The target was a DUF3081 domain-containing protein from Gammaproteobacteria.

Target sequence: MQNLIDAKLLLKVFGIIEQQGQAAITPVGNGFEFKGMQVATGFDGYDLYFFAAGMTLTLGFHQKYHLDATTEQQVDQFIQTLKKIAA

Starting minibinder sequence: GNEEYRREIRGFAEQATAIAREAVRIADESPPNPRATDLLIAIFFYKVRAVQLYALVGREDGARLVRDARENLEQAREAFRQMREVLAAQ

Structure prediction before any mutation:
Amino acid sequence: MQNLIDAKLLLKVFGIIEQQGQAAITPVGNGFEFKGMQVATGFDGYDLYFFAAGMTLTLGFHQKYHLDATTEQQVDQFIQTLKKIAA
Amino acid sequence: GNEEYRREIRGFAEQATAIAREAVRIADESPPNPRATDLLIAIFFYKVRAVQLYALVGREDGARLVRDARENLEQAREAFRQMREVLAAQ
């Protein structure tokens, strides 16, 4: 989908989930879960992972991200989850 | 001993986490700046690395793990200093 997700929003959400969330086991290892989103880092320490609603967003260096959504509705749902946590 | 190594690493990791949280706050209050966002990402990786070292106590050389945690905190501090400079200059 064509909407840009702001890396600043992603990092804000990551920090909130780490601070306020509960320990959780994610698909890539131990992490945290808060308000329907899980976050973790990969074993190599170079990617930040966000899991929500069956979707995965991976954020790397240079503000590059990949979201595995296949529809605009899925992208919008992911963004709304991010915004809800950031509020 | 291992208990002391864990306590020291936790201290460094907590400080790096505080830096990351403050960095997010300052970035959120500032106009978008790609350089500052790159530095914020770096701060998060240094913080994450410092936190990960805690789990290695008892499995690797504890003195080295403490040094590595301190180095990641120092790197987070330097990246945060640079981020503030970049934001102040815009």
């Amino acid at each position: 989908m064509q909407n840009l997700i702001d890396a600043k929003l992603l990092l804000k959400v990551f920090g909130i989930i780490e601070q306020q969330g509960q320990a959780a086991i994610t698909p890539v290892g131990n992490g945290f879960e808060f308000k329907g989103m899980q976050v973790a880092t990969g074993f190599d320490g170079y990617d930040l992972y966000f899991f929500a609603a069956g979707m995965t967003l991976t954020l790397g260096f240079h503000q590059k991200y990949h979201l595995d959504a296949t529809t605009e509705q899925q992208v919008d749902q992911f963004i709304q989850t991010l915004k809800k946590i950031a509020a | 001993g291992n208990e002391e190594y864990r306590r020291e690493i936790r201290g460094f990791a907590e400080q790096a986490t505080a830096i990351a949280r403050e960095a997010v706050r300052i970035a959120d209050e500032s106009p978008p700046n790609p350089r500052a966002t790159d530095l914020l990402i770096a701060i998060f990786f240094y913080k994450v690395r410092a936190v990960q070292l805690y789990a290695l106590v008892g499995r690797e050389d504890g003195a080295r793990l403490v040094r590595d945690a301190r180095e990641n905190l120092e790197q987070a501090r330097e990246a945060f200093r640079q981020m503030r400079e970049v934001l102040a200059a815009q």

The structures and binding effects described here were all predicted by computation, and none is an experimental finding.

The first design changed the binder's glutamine 52 to asparagine, in helix 2, and predicted binding was greatly improved. Gln52 had hydrogen-bonded to target Thr41, whereas the shorter Asn52 only grazed Thr41, Gly42, Phe43 and Gly45. Elsewhere, binder Arg49 settled against target Gly45 and Tyr46, and binder Thr37 left target Gln63. The shorter amide may have let the helix sit more comfortably against the target's loop. This design became the baseline.

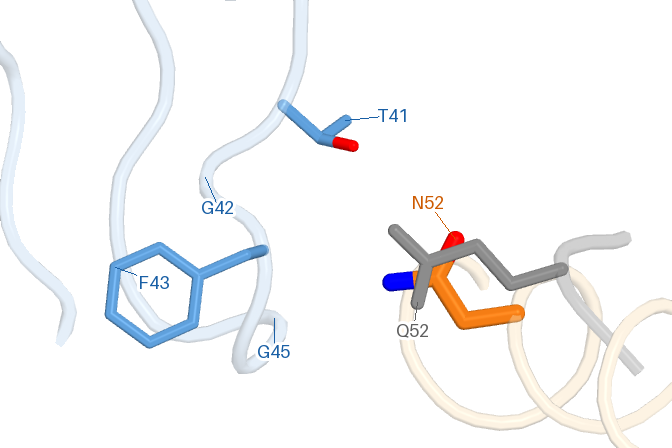
Glutamine 52 to asparagine, with the old side chain in gray, the new one in orange, and target Thr41, Gly42, Phe43 and Gly45 in blue. Only one of the repeated predictions is pictured each time, with dashes for its possible hydrogen bonds; the text goes by what most predictions agree on, which may be fewer bonds.

Changing aspartate 28 to glutamine in helix 1, together with leucine 40 to tryptophan in helix 2, gave a much poorer predicted binder. Asp28 had formed a salt bridge with target Lys12, and Leu40 had rested against target Lys8 and Leu11. The variant could not be placed reliably on the target, so the lost charge, the added bulk or both could have been responsible.

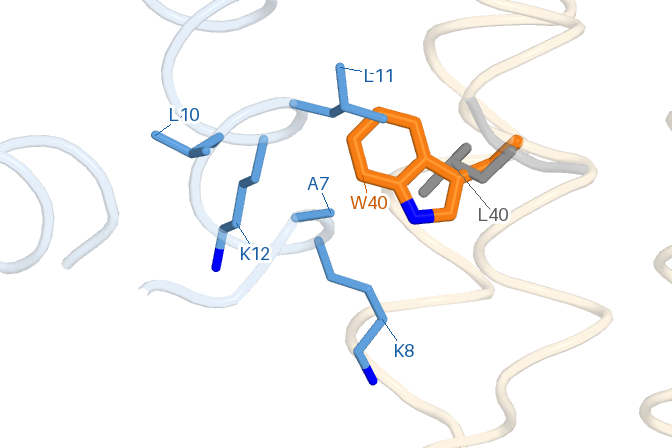
Leucine 40 to tryptophan, overlaid on the baseline's pose near target Lys8, Leu11 and Lys12.

A design combining phenylalanine 44 to glutamine with phenylalanine 45 to valine came out far behind in the prediction. In the baseline, these helix 2 rings covered a broad patch of the target: Phe44 met Leu11, Phe14 and Leu48, while Phe45 met Gly45 through Leu48, Gly60 and Phe61. No dependable binding arrangement emerged without them, plausibly because so much nonpolar surface was gone.

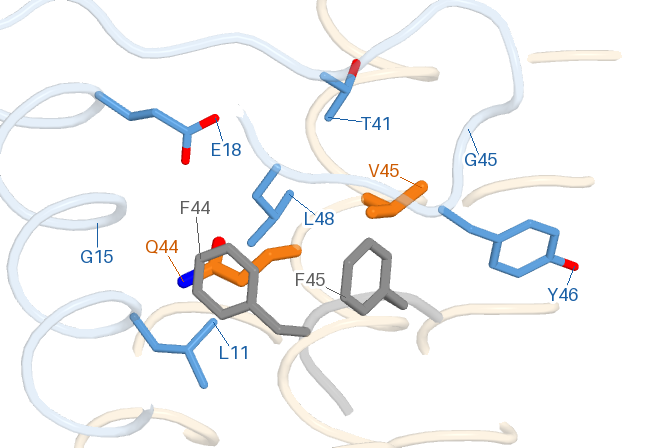
Phenylalanine 44 to glutamine and phenylalanine 45 to valine, with target residues including Leu11, Tyr46 and Leu48.

With aspartate 38 changed to glutamate, predicted binding was essentially unchanged. Asp38, early in helix 2, had no lasting contact with the target, and the longer glutamate reached target Gln63. That extra touch apparently counted for little, and the baseline kept its aspartate.

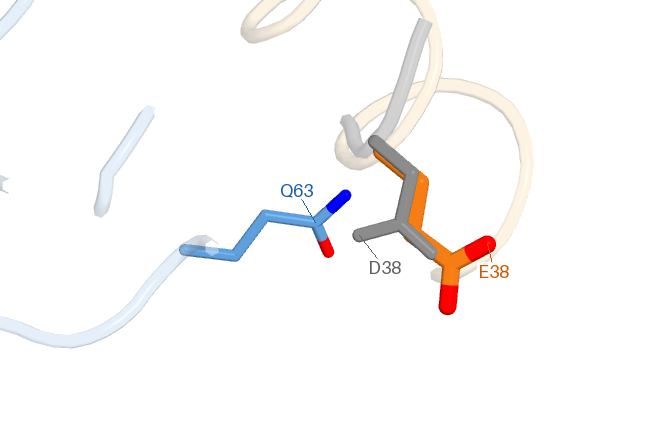
Aspartate 38 to glutamate, beside target Gln63.

Substituting phenylalanine 45 to serine and asparagine 52 to serine was predicted to weaken binding sharply. The position of the binder became too uncertain for new contacts to be read. Serine is too small to fill the ring's space between target Tyr46, Leu48 and Phe61, which seems a larger loss than the light contacts of Asn52, though this design did not separate the two.

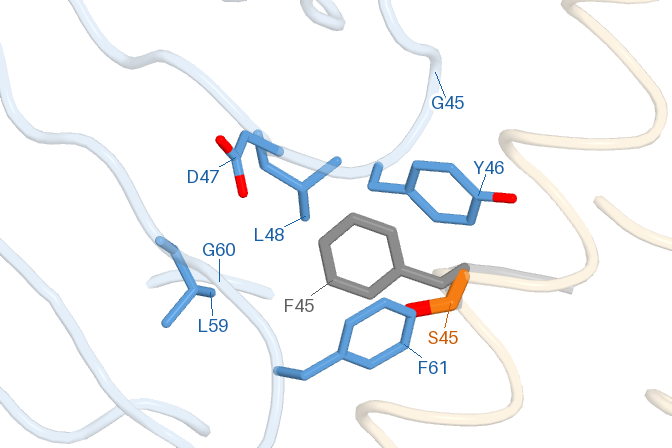
Phenylalanine 45 to serine, among target residues including Tyr46, Leu48 and Phe61.

When aspartate 38 to glutamate was paired with isoleucine 41 to threonine, the modelled interaction got stronger. Glu38 again reached target Gln63. In helix 2, Ile41 had touched target Ala7, but the binder's new Thr41 lay against Phe61 and Gln63 instead, and binder Phe44 gained target Gly15. Since Glu38 alone had made little difference, the threonine probably drove the gain, by itself or with the glutamate. Its small, partly polar side chain may suit a spot between a ring and an amide. Both substitutions entered the baseline.

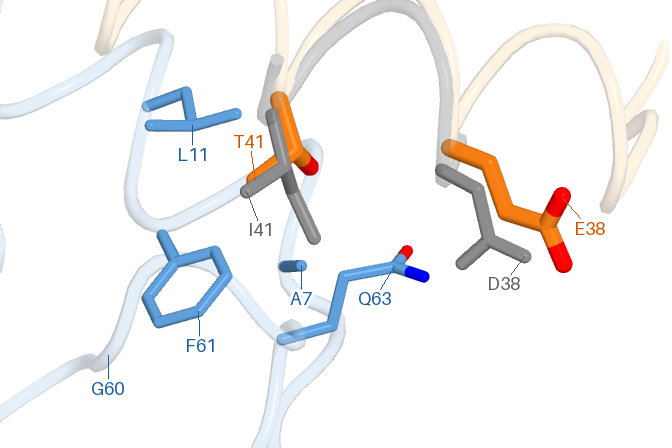
Isoleucine 41 to threonine and aspartate 38 to glutamate, near target Ala7, Phe61 and Gln63.

Next came aspartate 28 to glutamate, and predicted binding was greatly reduced. Either acid could lie against target Lys12 and form the salt bridge, but with glutamate the neighbouring binder Ala27 lost its backbone hydrogen bond to target Lys8. Accommodating the longer side chain may have nudged the end of helix 1 out of place. Asp28 stayed.

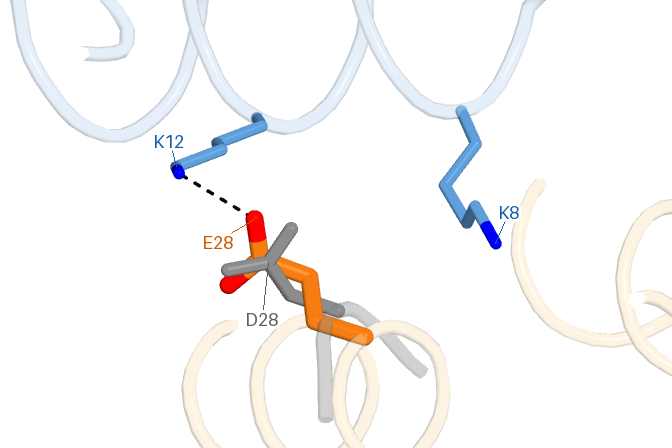
Aspartate 28 to glutamate, with target Lys8 and Lys12.

The design carrying isoleucine 43 to threonine and tyrosine 54 to glutamine came out ahead in the prediction. Neither helix 2 position held a consistent contact with the target, before or after. However, binder Asn52 gained a hydrogen bond to target Thr41, and binder Leu56 came to rest on target Phe43. This suggests an indirect effect on how the helix sat, although the contacts do not reveal which substitution caused it. Both were carried forward in the baseline.

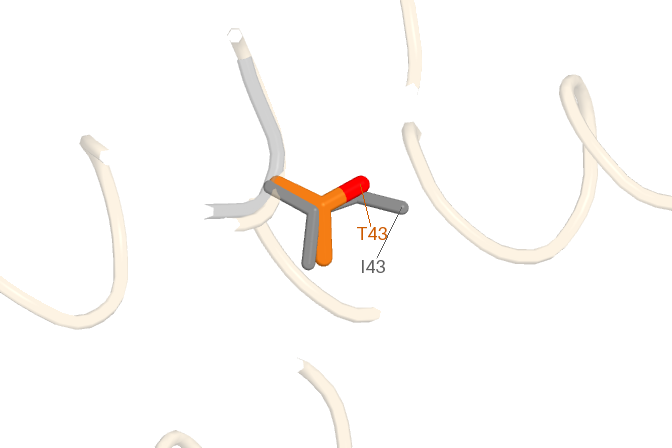
Isoleucine 43 to threonine, with no target residue near enough to be drawn.

Leucine 40 to histidine, made alongside leucine 56 to lysine, produced a poorer predicted binder. His40 kept the contact with target Leu11 but not Lys8, while Lys56 still lay on target Phe43. Binder Ala27 picked up some packing against Lys8. Both substitutions put polar groups beside hydrophobic target side chains, which may explain why the leucines fared better.

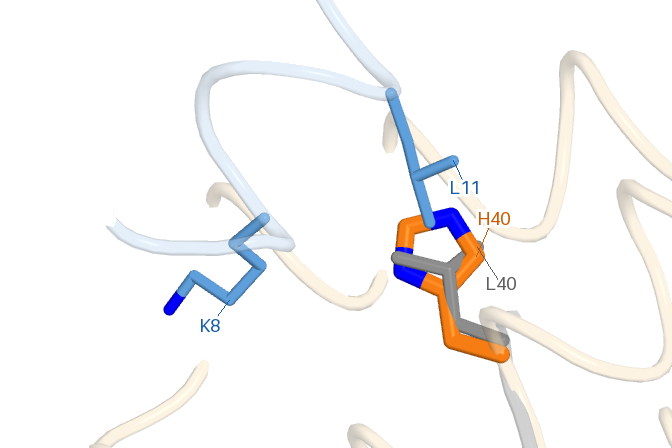
Leucine 40 to histidine, next to target Lys8 and Leu11.

Changing arginine 49 to histidine and asparagine 52 to serine made the modelled interaction weaker. His49 preserved the arginine's hydrogen bond to the target Gly45 backbone and its packing with Gly45 and Tyr46. Ser52, however, lost the asparagine's hydrogen bonds to target Thr41 and the Gly42 backbone, and binder Leu56 came away from target Phe43. The contacts point toward serine being too short, without ruling out a cost from the histidine.

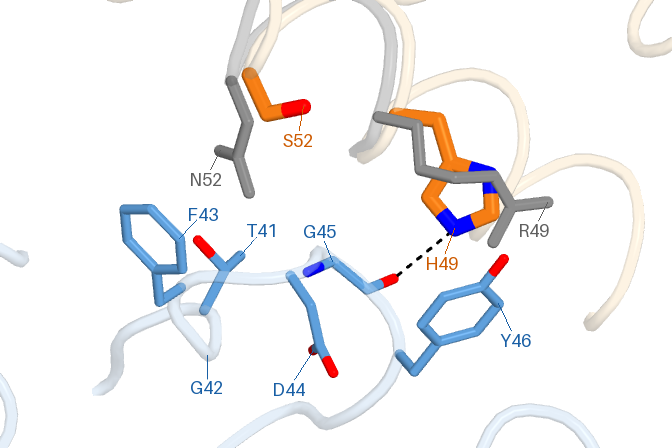
Arginine 49 to histidine and asparagine 52 to serine, along target residues Thr41 through Tyr46.

The single substitution of valine 48 to tyrosine, in helix 2, was predicted to weaken binding substantially. Val48 had sat against target Thr41 and Gly45. Tyrosine reached Phe14, Glu18, Thr41 and Leu48, and hydrogen-bonded to Glu18. But binder Phe44 lost target Leu48, Arg49 lost its packing with target Gly45, and Asn52 lost its bond to the target Gly42 backbone. The large ring seems to have made its own contacts at its neighbours' expense.

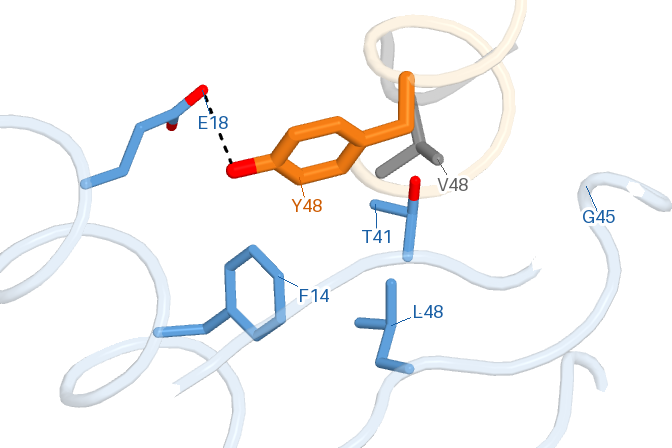
Valine 48 to tyrosine, with target Phe14, Glu18, Thr41, Gly45 and Leu48.

On helix 1, valine 24 to tyrosine came out far behind in the prediction. Valine had touched target Lys12, and tyrosine touched Lys8 as well. Meanwhile, binder Asp28 lost both its packing and its salt bridge with Lys12, and binder Arg21 parted from target Gln19. Here too, extra bulk probably disturbed the surrounding fit.

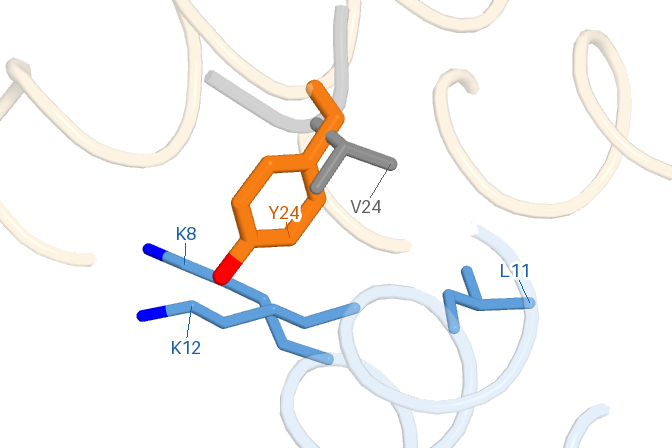
Valine 24 to tyrosine, beside target Lys8, Leu11 and Lys12.

Arginine 21 to glutamine, also on helix 1, left predicted binding about the same. Both side chains leaned against target Gln19, suggesting that this contact did not need a positive charge. The baseline retained Arg21.

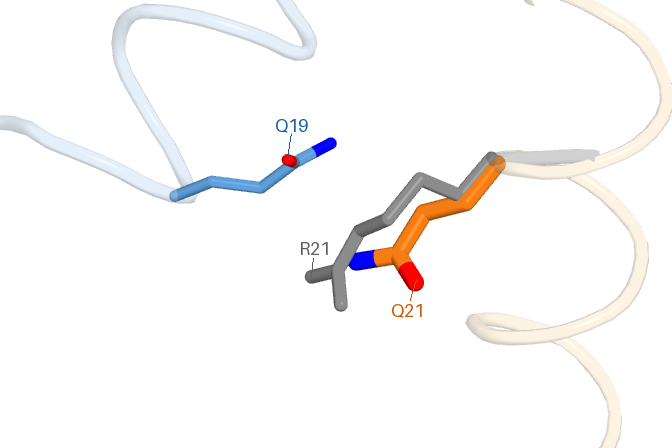
Arginine 21 to glutamine, next to target Gln19.

With lysine 47 changed to arginine and arginine 49 to serine, the modelled interaction got much weaker. Arg47 maintained the salt bridge from helix 2 to target Glu18, but Ser49 no longer engaged target Gly45 or Tyr46. Binder Phe44 also lost target Gly15, Val48 lost target Gly45, and Asn52 lost its hydrogen bond to target Thr41. Releasing the loop at position 49 looks the likelier cause, though neither substitution was tested alone.

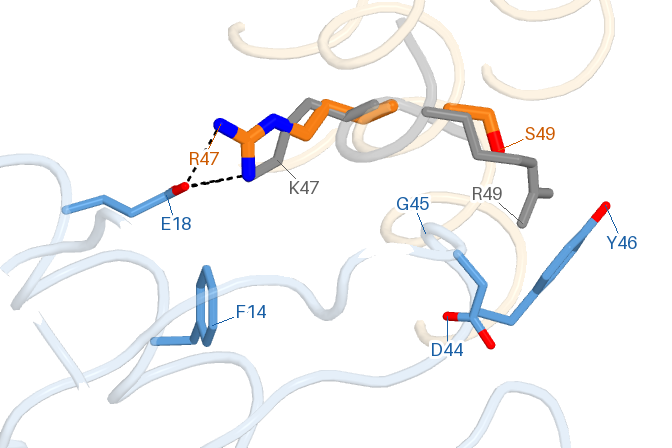
Arginine 49 to serine and lysine 47 to arginine, near target Glu18, Gly45 and Tyr46.

Phenylalanine 45 to leucine, on its own, greatly reduced predicted binding. Leucine still reached target Leu48, Gly60 and Phe61, but gave up Gly45, Tyr46 and Asp47, and binder Val48 lost Gly45 too. New contacts from binder Thr37 to target Ala7 and from Arg49 to target Phe61 did not compensate. Hydrophobic character alone was apparently insufficient at a site where the flat ring had spanned both stretches of the target chain.

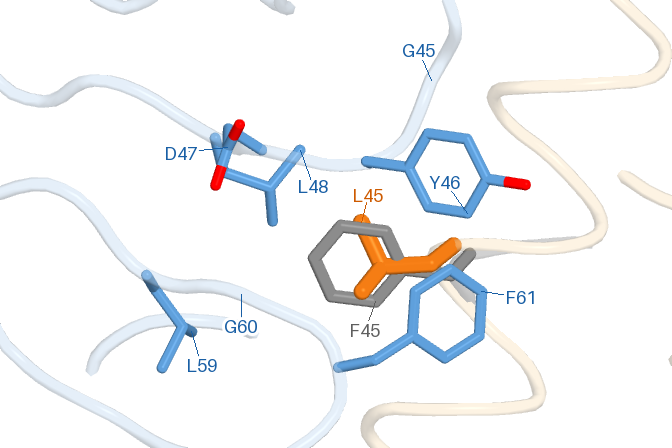
Phenylalanine 45 to leucine, with target Gly45 through Leu48 and Leu59 through Phe61.

Combining valine 24 to leucine with phenylalanine 45 to valine gave a far poorer predicted binder. Of the ring's target partners, Val45 retained only Tyr46 and Phe61, although binder Val48 gained target Phe14. Leu24 still met target Lys12, but binder Asp28 lost its hold on that lysine and Arg21 left target Gln19, just as with Tyr24. Both helices may therefore have paid a price.

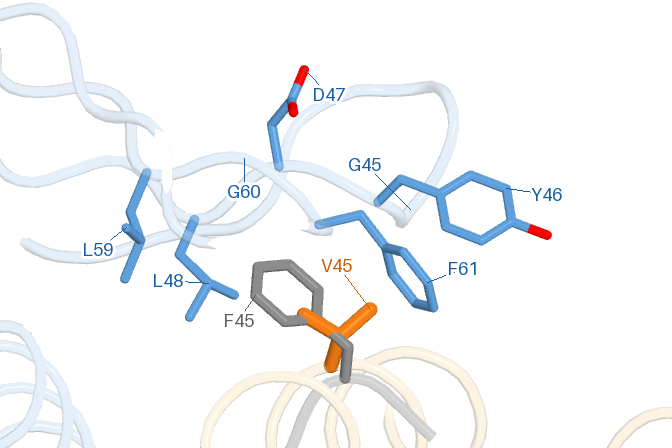
Phenylalanine 45 to valine, among target residues including Tyr46, Leu48 and Phe61.

Another design joined valine 24 to serine with aspartate 28 to glutamate, and predicted binding was reduced. Ser24 only brushed target Lys12, where valine had packed against it, while Glu28 kept the salt bridge. The setback was milder than for Glu28 alone, but the baseline had changed in between, so the serine cannot be assumed to have helped.

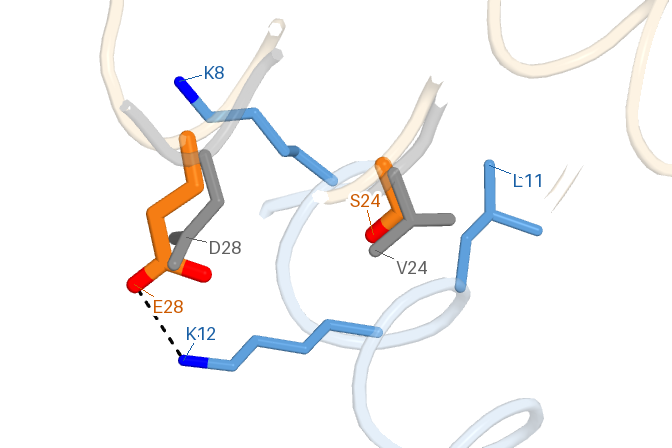
Aspartate 28 to glutamate and valine 24 to serine, with target Lys8, Leu11 and Lys12.

Arginine 21 to glycine, together with leucine 40 to methionine, came out behind in the prediction. Glycine lost the contact with target Gln19, whereas methionine kept target Lys8 and Leu11. Binder Thr41 gained target Leu11, and Phe44 lost target Gly15. Glycine has no side chain and tends to destabilize helices, making it a plausible cause, though methionine may have contributed.

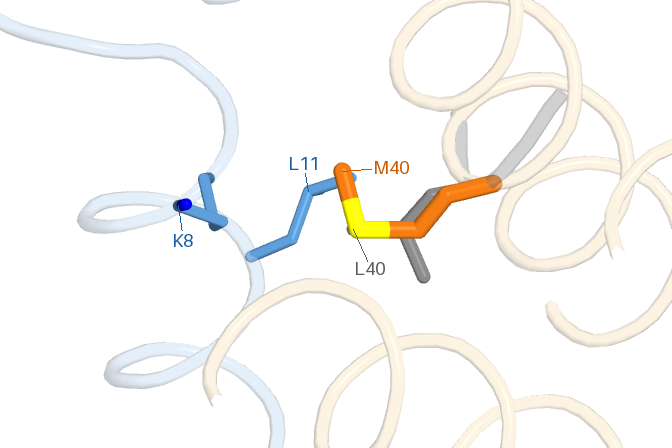
Leucine 40 to methionine, beside target Lys8 and Leu11.

Changing phenylalanine 44 to isoleucine and phenylalanine 45 to tryptophan was predicted to weaken binding greatly. Ile44 kept target Leu11 but lost Phe14, Gly15 and Leu48. Trp45 packed widely and hydrogen-bonded to the backbone of target Gly45 and Tyr46, yet binder Arg49 stopped packing against those residues and Leu40 lost target Lys8. Reduced coverage at position 44, crowding at position 45, or both may have outweighed the new bonds.

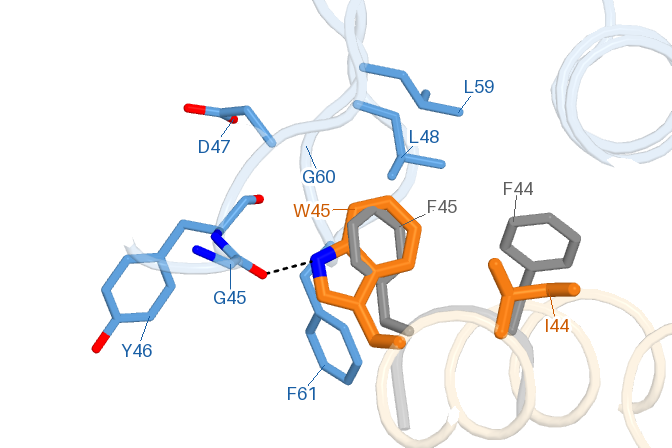
Phenylalanine 45 to tryptophan and phenylalanine 44 to isoleucine, near target Gly45, Tyr46, Leu48 and Phe61.

The best design overall carried aspartate 38 to glutamate, isoleucine 41 to threonine, isoleucine 43 to threonine, glutamine 52 to asparagine and tyrosine 54 to glutamine. It was a far better predicted binder than the starting design, and its interface was modelled with confidence.

Final sequence: GNEEYRREIRGFAEQATAIAREAVRIADESPPNPRATELLTATFFYKVRAVNLQALVGREDGARLVRDARENLEQAREAFRQMREVLAAQ

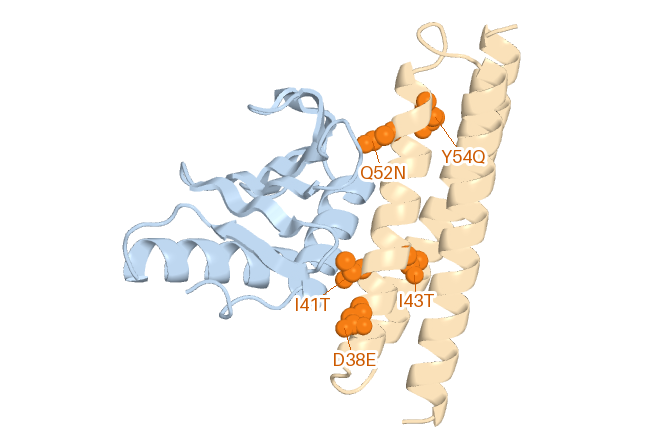
The whole final complex, with the target in pale blue, the binder in pale orange, and side chains that differ from the start as orange spheres.

Against this target, the predictions favor a binder built around Phe44 and Phe45, with the first ring on target Leu11, Phe14, Gly15 and Leu48, and the second bridging the Tyr46 region and Phe61. The evidence is firmest at position 45, where even leucine was costly. Further along helix 2, they favor a compact Val48, an Arg49 that holds the backbone of target Gly45, and asparagine at 52, whose length appears to suit target Thr41 and Gly42. Leucines at binder positions 40 and 56 cover hydrophobic spots, and a positive charge at 47 pairs with target Glu18. Threonine at binder position 41 was favored alongside Glu38, as was the polar pair Thr43 and Gln54 outside the contact surface.

On helix 1, the predictions favor a small hydrophobic Val24 and a short acidic Asp28 around target Lys12, with the Ala27 backbone bonded to target Lys8. Either arginine or glutamine serves at position 21. The changes to avoid are shrinking the central rings, adding bulk at 24 or 48, lengthening the acid at 28, and trimming 49 or 52 to serine. New contacts did not improve predicted binding when they came at the cost of the salt bridge to target Lys12 or the close fit along its Gly42 to Tyr46 loop.